Engineer: The target is a DUF1905 domain-containing protein: MFVFDAELWVWDARRMDTWTFVTLPEDVSDQIRDIATPGAGFGAVKVRVGVGASNWSTSVFPDKQSGCYVLPIKAAVRKKNAIEAGDVVEVTVEVV

The starting minibinder is: NSEEDIKIAKKIAKSKEVRKLMKDEVKMMDDEDFEGRIFYIYQQFKADGPDGVAPRTKEEYKRYKKLWKIMKKIIAQ

The two are predicted to dock like this:
């Protein structure tokens, strides 16, 4: 179980109608990388996520430039919690 | 630029060949999150090819090379 604050971001701020992500902190990312078993997939790690009132399952995936994992925050979660790109939120992540 | 990449990513994410190759990832996330994953990979591939996604093993590298090849076919139609 990891708990951290993260800023929501989109690839292009001029296209806020696209996918929104958070980047996991370096220390959290390092620990997840150590726990994760390399599998047949594409480096994604299955997780259970908590943000505000929402809890759901998805995956985190690696980012070469930062060396960190990236987590998608889907539209339904953002609407339910009234959050958008630029907001800092508390995120809980559990590797499953 | 960004508009074209979004359209391309959505097309790639719908591909049966891509979804078969990435079947484990398709199981982990809903379609919206999978689209976002494809968009992210596509941006990294454009920058550095298969190395852009930082594969951790030779097997991952082979899978990313195969995925990139399929993406290029879809883009070329």
């Amino acid at each position: 179980m990891f708990v951290f604050d993260a800023e929501l971001w989109v690839w292009d701020a001029r296209r806020m109608d696209t996918w929104t992500f958070v980047t996991l902190p370096e220390d959290v990312s390092d620990q997840i990388r150590d726990i994760a078993t390399p599998g047949a997939g594409f480096g994604a790690v299955k997780v259970r996520v908590g943000v505000g009132a929402s809890n759901w399952s998805t995956s985190v995936f690696p980012d070469k430039q930062s060396g960190c994992y990236v987590l998608p925050i889907k539209a339904a979660v953002r609407k339910k919690n009234a959050i958008e790109a630029g907001d800092v939120v508390e995120v809980t992540v559990e590797v499953v | 630029n960004s508009e074209e990449d979004i359209k391309i990513a959505k097309k790639i994410a719908k591909s049966k060949e891509v979804r078969k190759l990435m079947k484990d990832e398709v199981k982990m996330m809903d379609d919206e999150d999978f689209e976002g994953r494809i968009f992210y990979i596509y941006q990294q591939f454009k920058a550095d090819g298969p190395d852009g996604v930082a594969p951790r093993t030779k097997e991952e590298y082979k899978r990313y090379k195969k995925l990139w090849k399929i993406m290029k076919k879809i883009i070329a139609q």

Analyst: All structures and binding outcomes here are computed predictions, not measurements.

Engineer: What do M29R and Y40H do? Binder M29 only grazes target T58 and S59, while Y40 lies against target W9, W11, F61 and V70 and hydrogen-bonds to D63.

Analyst: The variant ranks better and becomes the reference. R29 hydrogen-bonds to target S59, and H40 keeps the tyrosine's contacts except W9. Histidine may suit this partly aromatic, partly polar patch, but the pair doesn't show which mutation helps.

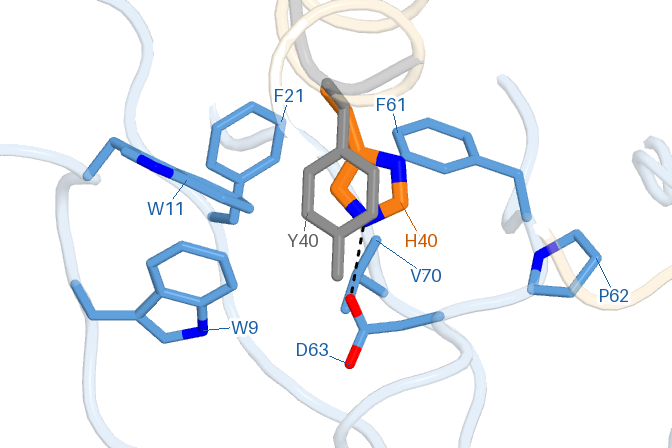
Y40H among target W9, W11, F61 and D63, with the old side chain gray, the new one orange and target residues blue. In every panel, a dashed line is a polar contact in that particular model; a bond that most other predictions lack is treated as absent in the text.

Engineer: And R37M with R56Y? Both arginines hydrogen-bond to the target backbone, R37 at F42 and R56 at R33 and A36.

Analyst: The ranking hardly moves, so the reference stays. M37 retains packing against target F61 without the backbone bond, and Y56 has no lasting contact. Those arginine bonds appear dispensable here.

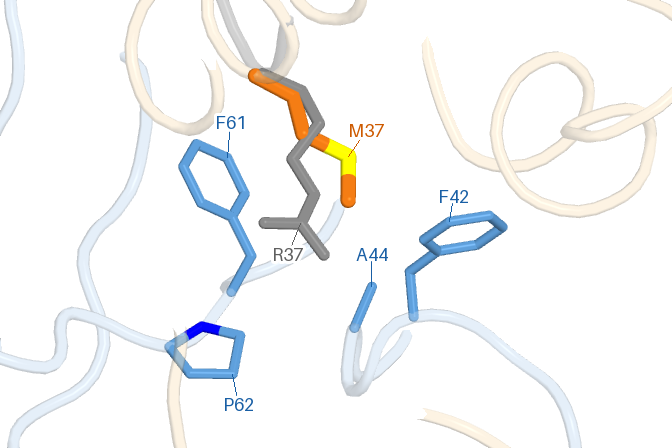
R37M near target F42, A44 and F61.

Engineer: What about E25Q, A54R and Y64F? Binder E25 and Y64 touch target F42, Y64 also bonding to its backbone, and A54 rests on target K64.

Analyst: That ranks worse. R54 adds a hydrogen bond to the backbone of target K64, but binder D51 loses its own bond to that residue. Q25 and F64 still touch target F42, though F64 lacks the hydroxyl for the backbone bond, which may contribute.

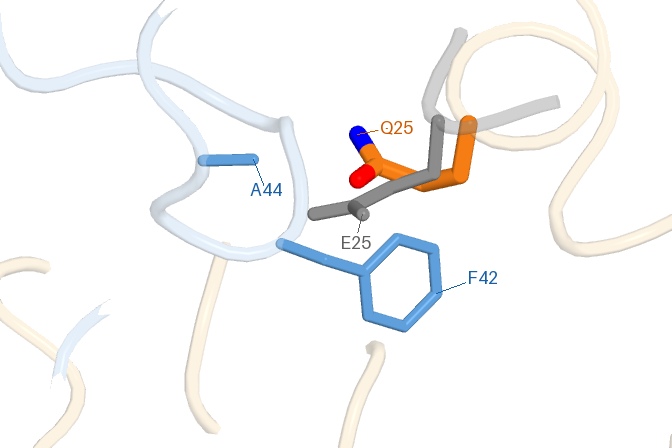
E25Q beside target F42 and A44.

Engineer: How do R29E, G36N and D51N fare? Binder R29 bonds to target S59, G36 skims target W19 and F21, and D51's backbone bonds to target K64.

Analyst: They rank far worse. E29 and N51 disengage, while N36 presses against target W19, F21 and P72. The lost bonds could be responsible, as could crowding where glycine lets helix 3 approach closely.

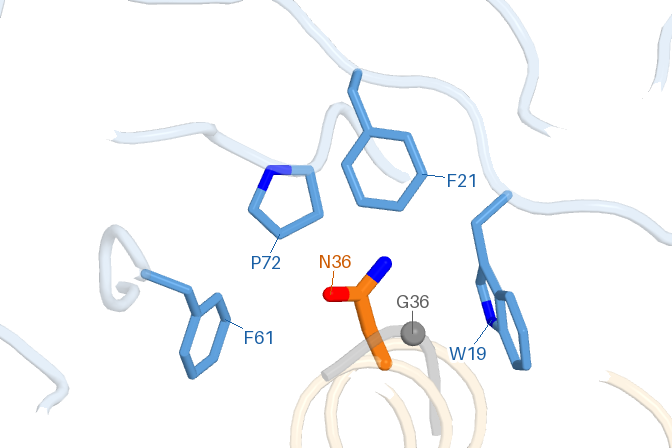
G36N facing target W19, F21, F61 and P72.

Engineer: Take D33Q and L67Y. Binder D33 hydrogen-bonds to target T58 and touches P72, while L67 sits against target F42.

Analyst: The pair ranks far worse, with no reliable placement on the target. Both side chains grow and may no longer fit, but there are no trustworthy contacts to confirm that.

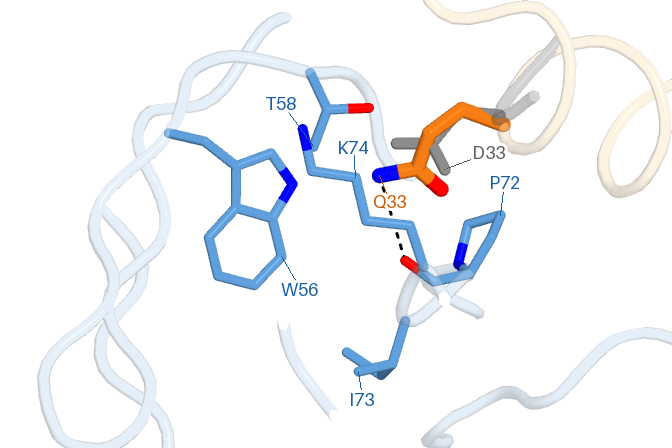
D33Q near target T58, P72 and K74.

Engineer: What happens with E3Y, E25V and G36F? Binder E3 brushes target R15, E25 meets target F42, and G36 lies just off target W19 and F21.

Analyst: This also ranks far worse, and its binding geometry is uncertain. A phenyl ring may be too large for the glycine's space, though its effect is mixed with the others.

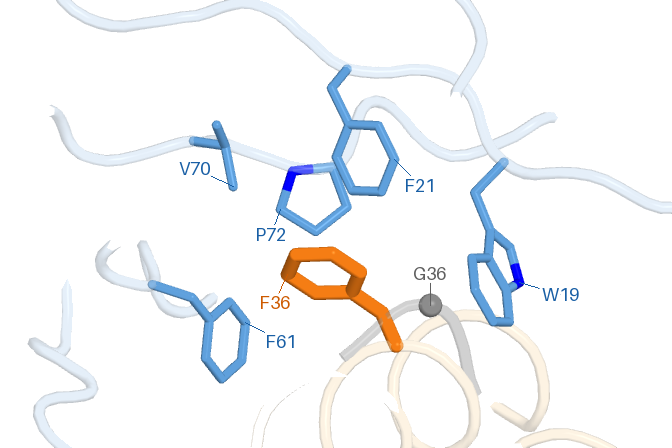
G36F among target W19, F21, F61 and P72.

Engineer: And E35Q, V53L and L67F? Binder E35 leans on target W19, V53 grazes target K64, and L67 contacts target F42.

Analyst: Together they rank worse. Q35 and F67 keep their partners, and L53 just reaches target F42. Binder E25 and M28 lose packing on target F42 and A44, respectively, so the bulkier residues may disturb the fit around that loop.

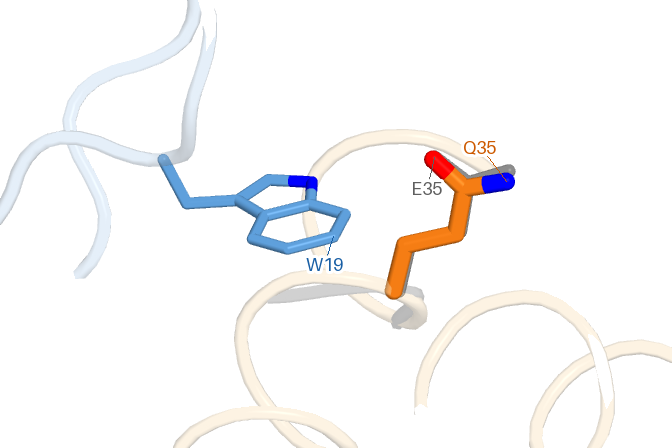
E35Q beside target W19.

Engineer: Consider I6E, Q43L and R63T. Binder I6 packs against target R15, T18 and W19, Q43 hydrogen-bonds to target W11, and R63 bonds along the target backbone from G39 to G41.

Analyst: The variant ranks far worse, despite a salt bridge from E6 to target R15. L43 cannot hydrogen-bond to target W11, and T63 keeps only the backbone bond to target A40. The new charge pair apparently doesn't offset losing those bonds and a nonpolar side chain.

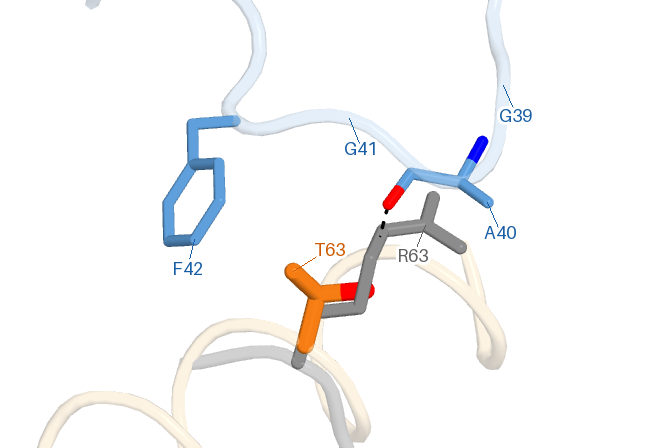
R63T along target G39, A40, G41 and F42.

Engineer: What of F39Y with H40F? Binder F39 contacts target W11 and W19, and H40 bonds to target D63 beside W11 and F61.

Analyst: It ranks about level, and neither is kept. Y39 touches both tryptophans, while F40 gives up the bond to target D63 and reaches W9. Extra packing may balance the missing bond.

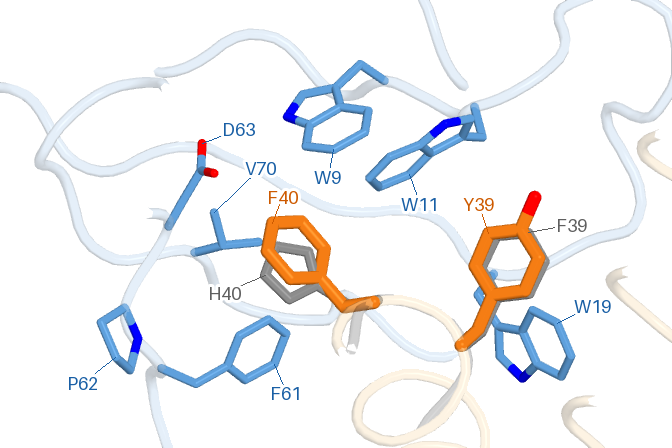
H40F and F39Y near target W9, W11, W19 and D63.

Engineer: How about E35W alone, where the binder's glutamate rests on target W19?

Analyst: That ranks far worse, leaving no dependable model of the complex. The likely trouble is a bulky indole replacing a flexible, charged side chain. A target tryptophan need not welcome another beside it.

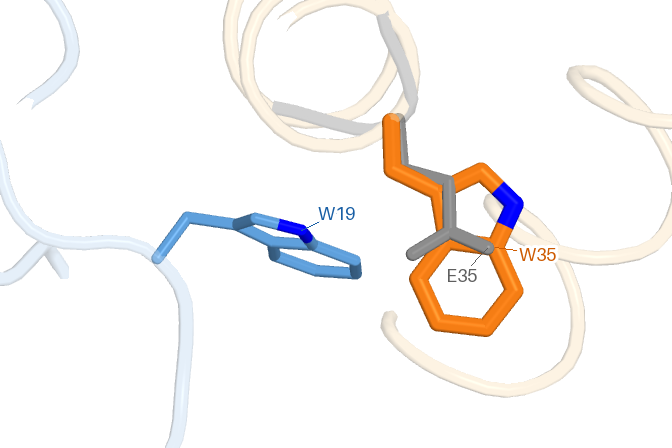
E35W by target W19, with the variant overlaid on the earlier design's pose.

Engineer: And V53T, R56Q and R63G? Binder V53 skims target K64, while the arginines bond to the target backbone, R56 at R33 and A36, and R63 from G39 to G41.

Analyst: The result ranks worse. T53 remains marginal, Q56 only packs against target R33, and G63 scarcely reaches target F42. Since the variant containing R56Y holds level, losing R63 is the likelier cost.

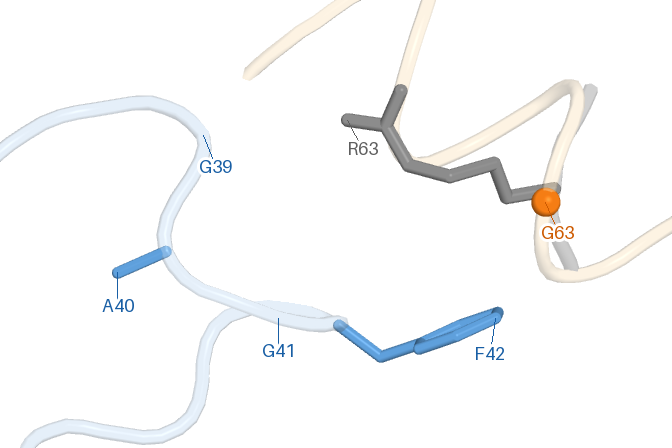
R63G opposite target G39, A40, G41 and F42.

Engineer: What does I6Y do? The isoleucine, in binder helix 1, sits against target R15, T18 and W19.

Analyst: It ranks worse. Y6 touches the same residues, but binder E32 loses its backbone hydrogen bond to target W19. The larger ring may nudge that target loop out of position.

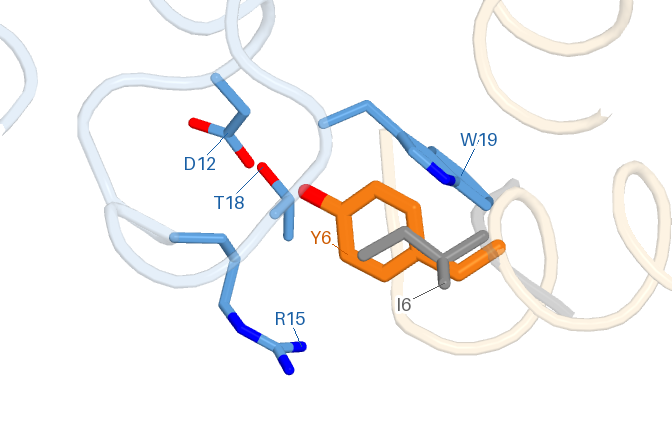
I6Y near target R15, T18 and W19.

Engineer: And M22Y? This methionine in binder helix 2 helps surround target F42.

Analyst: That mutation alone ranks far worse. Y22 makes no stable contact, and binder M28 and R56 lose contacts along the same target loop. Flexible methionine probably fits where a rigid ring cannot.

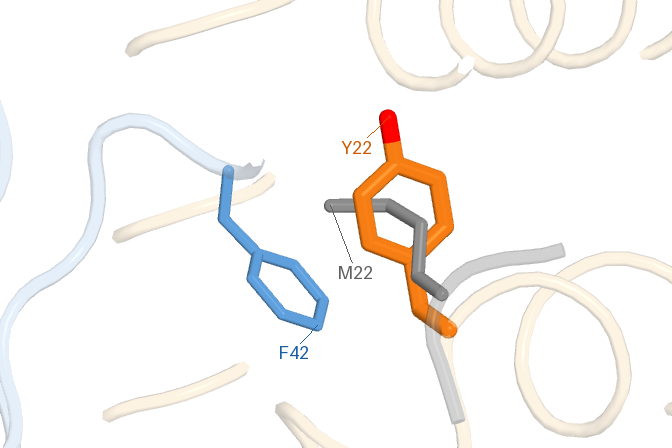
M22Y with target F42.

Engineer: Suppose G36I accompanies H40F. Binder G36 hardly meets target W19 and F21, and H40 hydrogen-bonds to target D63.

Analyst: The combination ranks far worse. I36 contacts target W19, F21, F61 and P72, F40 loses target D63, and the binder shifts. H40F is tolerated alongside F39Y, so suspicion falls on I36 acting as a wedge.

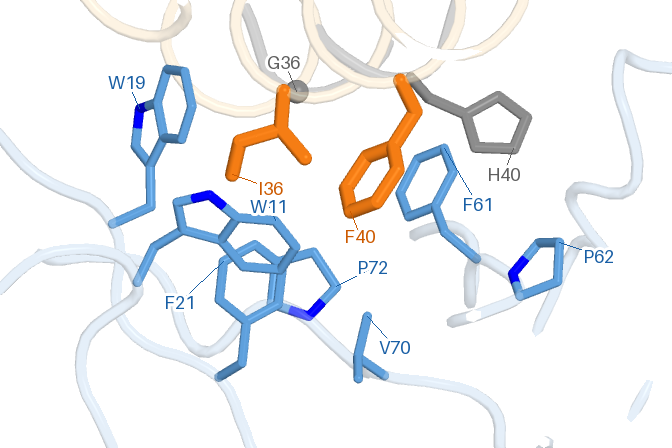
H40F and G36I near target W19, F21, F61 and P72, with the old binder overlaid on the new pose.

Engineer: What about E25L, Q43M and A54T? Binder E25 touches target F42, Q43 bonds to target W11, and A54 lies against target K64.

Analyst: These rank far worse, and the binder cannot be placed with confidence. Removing polar groups at binder positions 25 and 43 may matter, but the cause is unresolved.

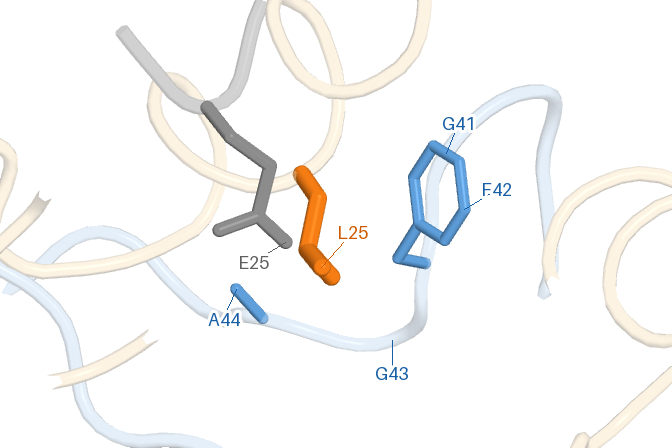
E25L near target F42, G43 and A44, with the variant overlaid on the earlier design's pose.

Engineer: And D24A, F39Y and P50L? Binder D24 and P50 have no consistent target contact, while F39 meets target W11 and W19.

Analyst: This variant ranks better, and all three mutations enter the reference. Y39 keeps both tryptophans, and binder E35 gains a hydrogen bond to target W19. A24 and L50 make no lasting contact, so any benefit may be indirect, such as alanine stabilizing helix 2. No single mutation can take the credit.

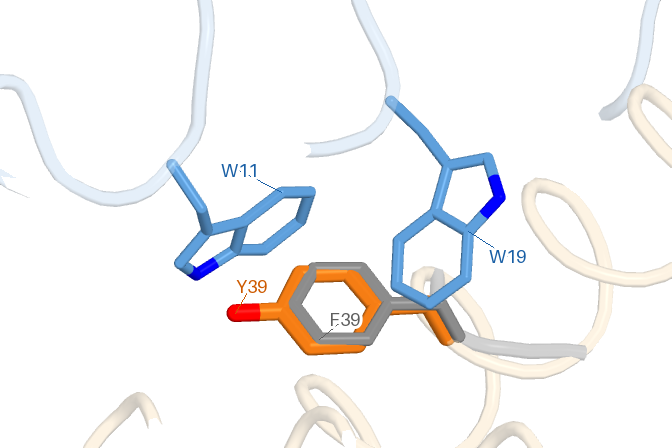
F39Y beside target W11 and W19.

Engineer: How does R63T do alone? In this reference, binder R63 lies against target G41 and F42.

Analyst: It ranks worse. T63 still touches target F42 and bonds to the G41 backbone, but binder E35 loses its bond to target W19. Arginine's reach may seat the binder better, though the local contacts don't explain the drop.

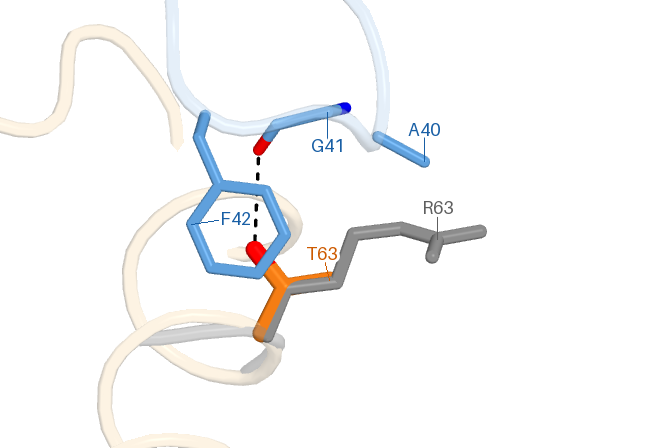
R63T near target A40, G41 and F42.

Engineer: Consider A24I, E32Y and E35I. Binder A24 has no regular partner, E32 bonds to target W19 and A75 and touches K74, and E35 bonds to target W19.

Analyst: They rank far worse. I24 reaches target A40, but Y32 disengages and I35 keeps only packing. Binder A9 and K10 also lose target W19, suggesting that the glutamates help organize this side of the interface.

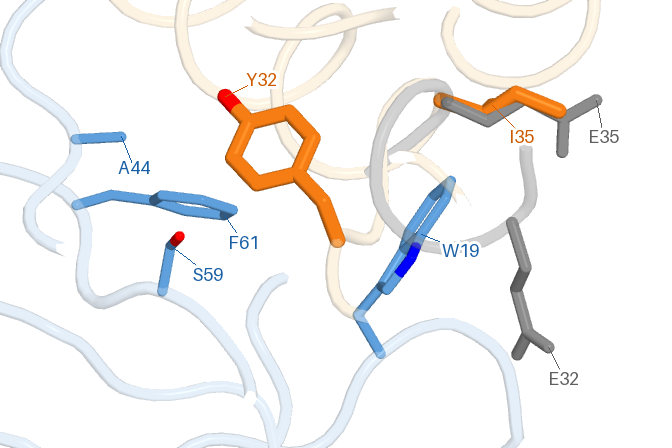
E32Y and E35I with target W19, A44, S59 and F61, the old binder overlaid on the new pose.

Engineer: What about R29M? Binder R29 rests on target T58 and hydrogen-bonds to S59.

Analyst: Restoring methionine ranks better and gives the new reference. M29 only brushes those residues, but binder E25 gains hydrogen bonds to the target backbone at F42, G43 and A44, perhaps because helix 2 settles more favorably. This also hints that Y40H drives the gain in its pairing with M29R.

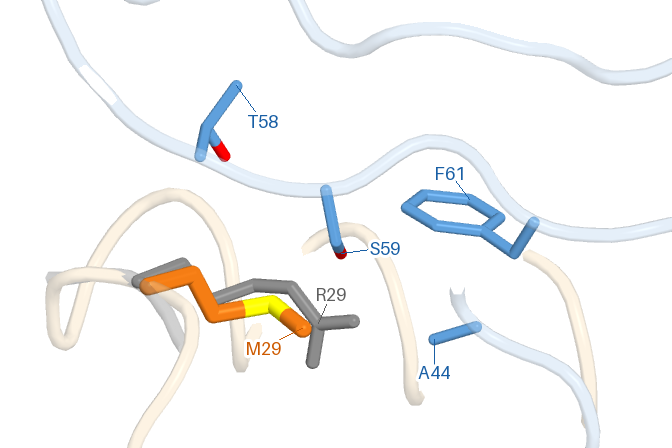
R29M near target A44, T58 and S59.

Engineer: Which design is best overall?

Analyst: The one carrying D24A, F39Y, Y40H and P50L, which ranks far better than the start and has a confidently predicted interface: NSEEDIKIAKKIAKSKEVRKLMKAEVKMMDDEDFEGRIYHIYQQFKADGLDGVAPRTKEEYKRYKKLWKIMKKIIAQ

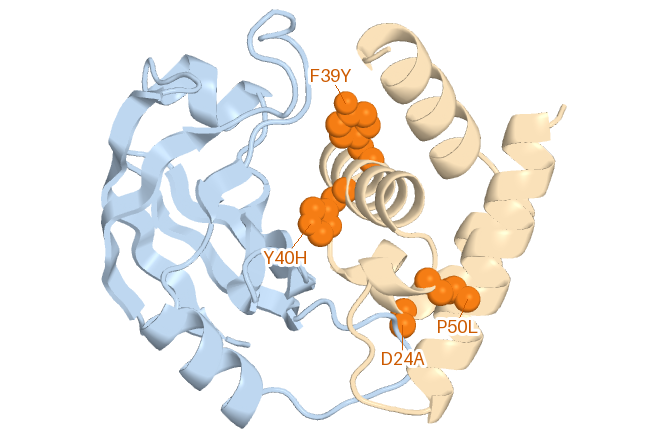
The whole final complex, with the target pale blue, the binder pale orange and side chains that differ from the start as orange spheres.

Engineer: So what does this target want from a binder?

Analyst: The predictions favor surrounding target F42 with binder L21, M22, Y64 and L67, while the polar groups of binder E25, R63 and Y64 bond to that loop's backbone. Around target W11 and W19, they favor isoleucine at binder position 6, glutamates at 32 and 35, and an aromatic ring at 39. Binder H40 offers both packing and a bond to target D63, although phenylalanine there appears tolerable.

They disfavor large rings at binder positions 6, 22 and 35, and a shortened side chain at 63. Every variant replacing binder G36 ranks far worse, always alongside other mutations, so glycine is the safer choice. An added salt bridge or hydrogen bond does not by itself improve predicted binding, and preserving the surrounding fit appears to matter more.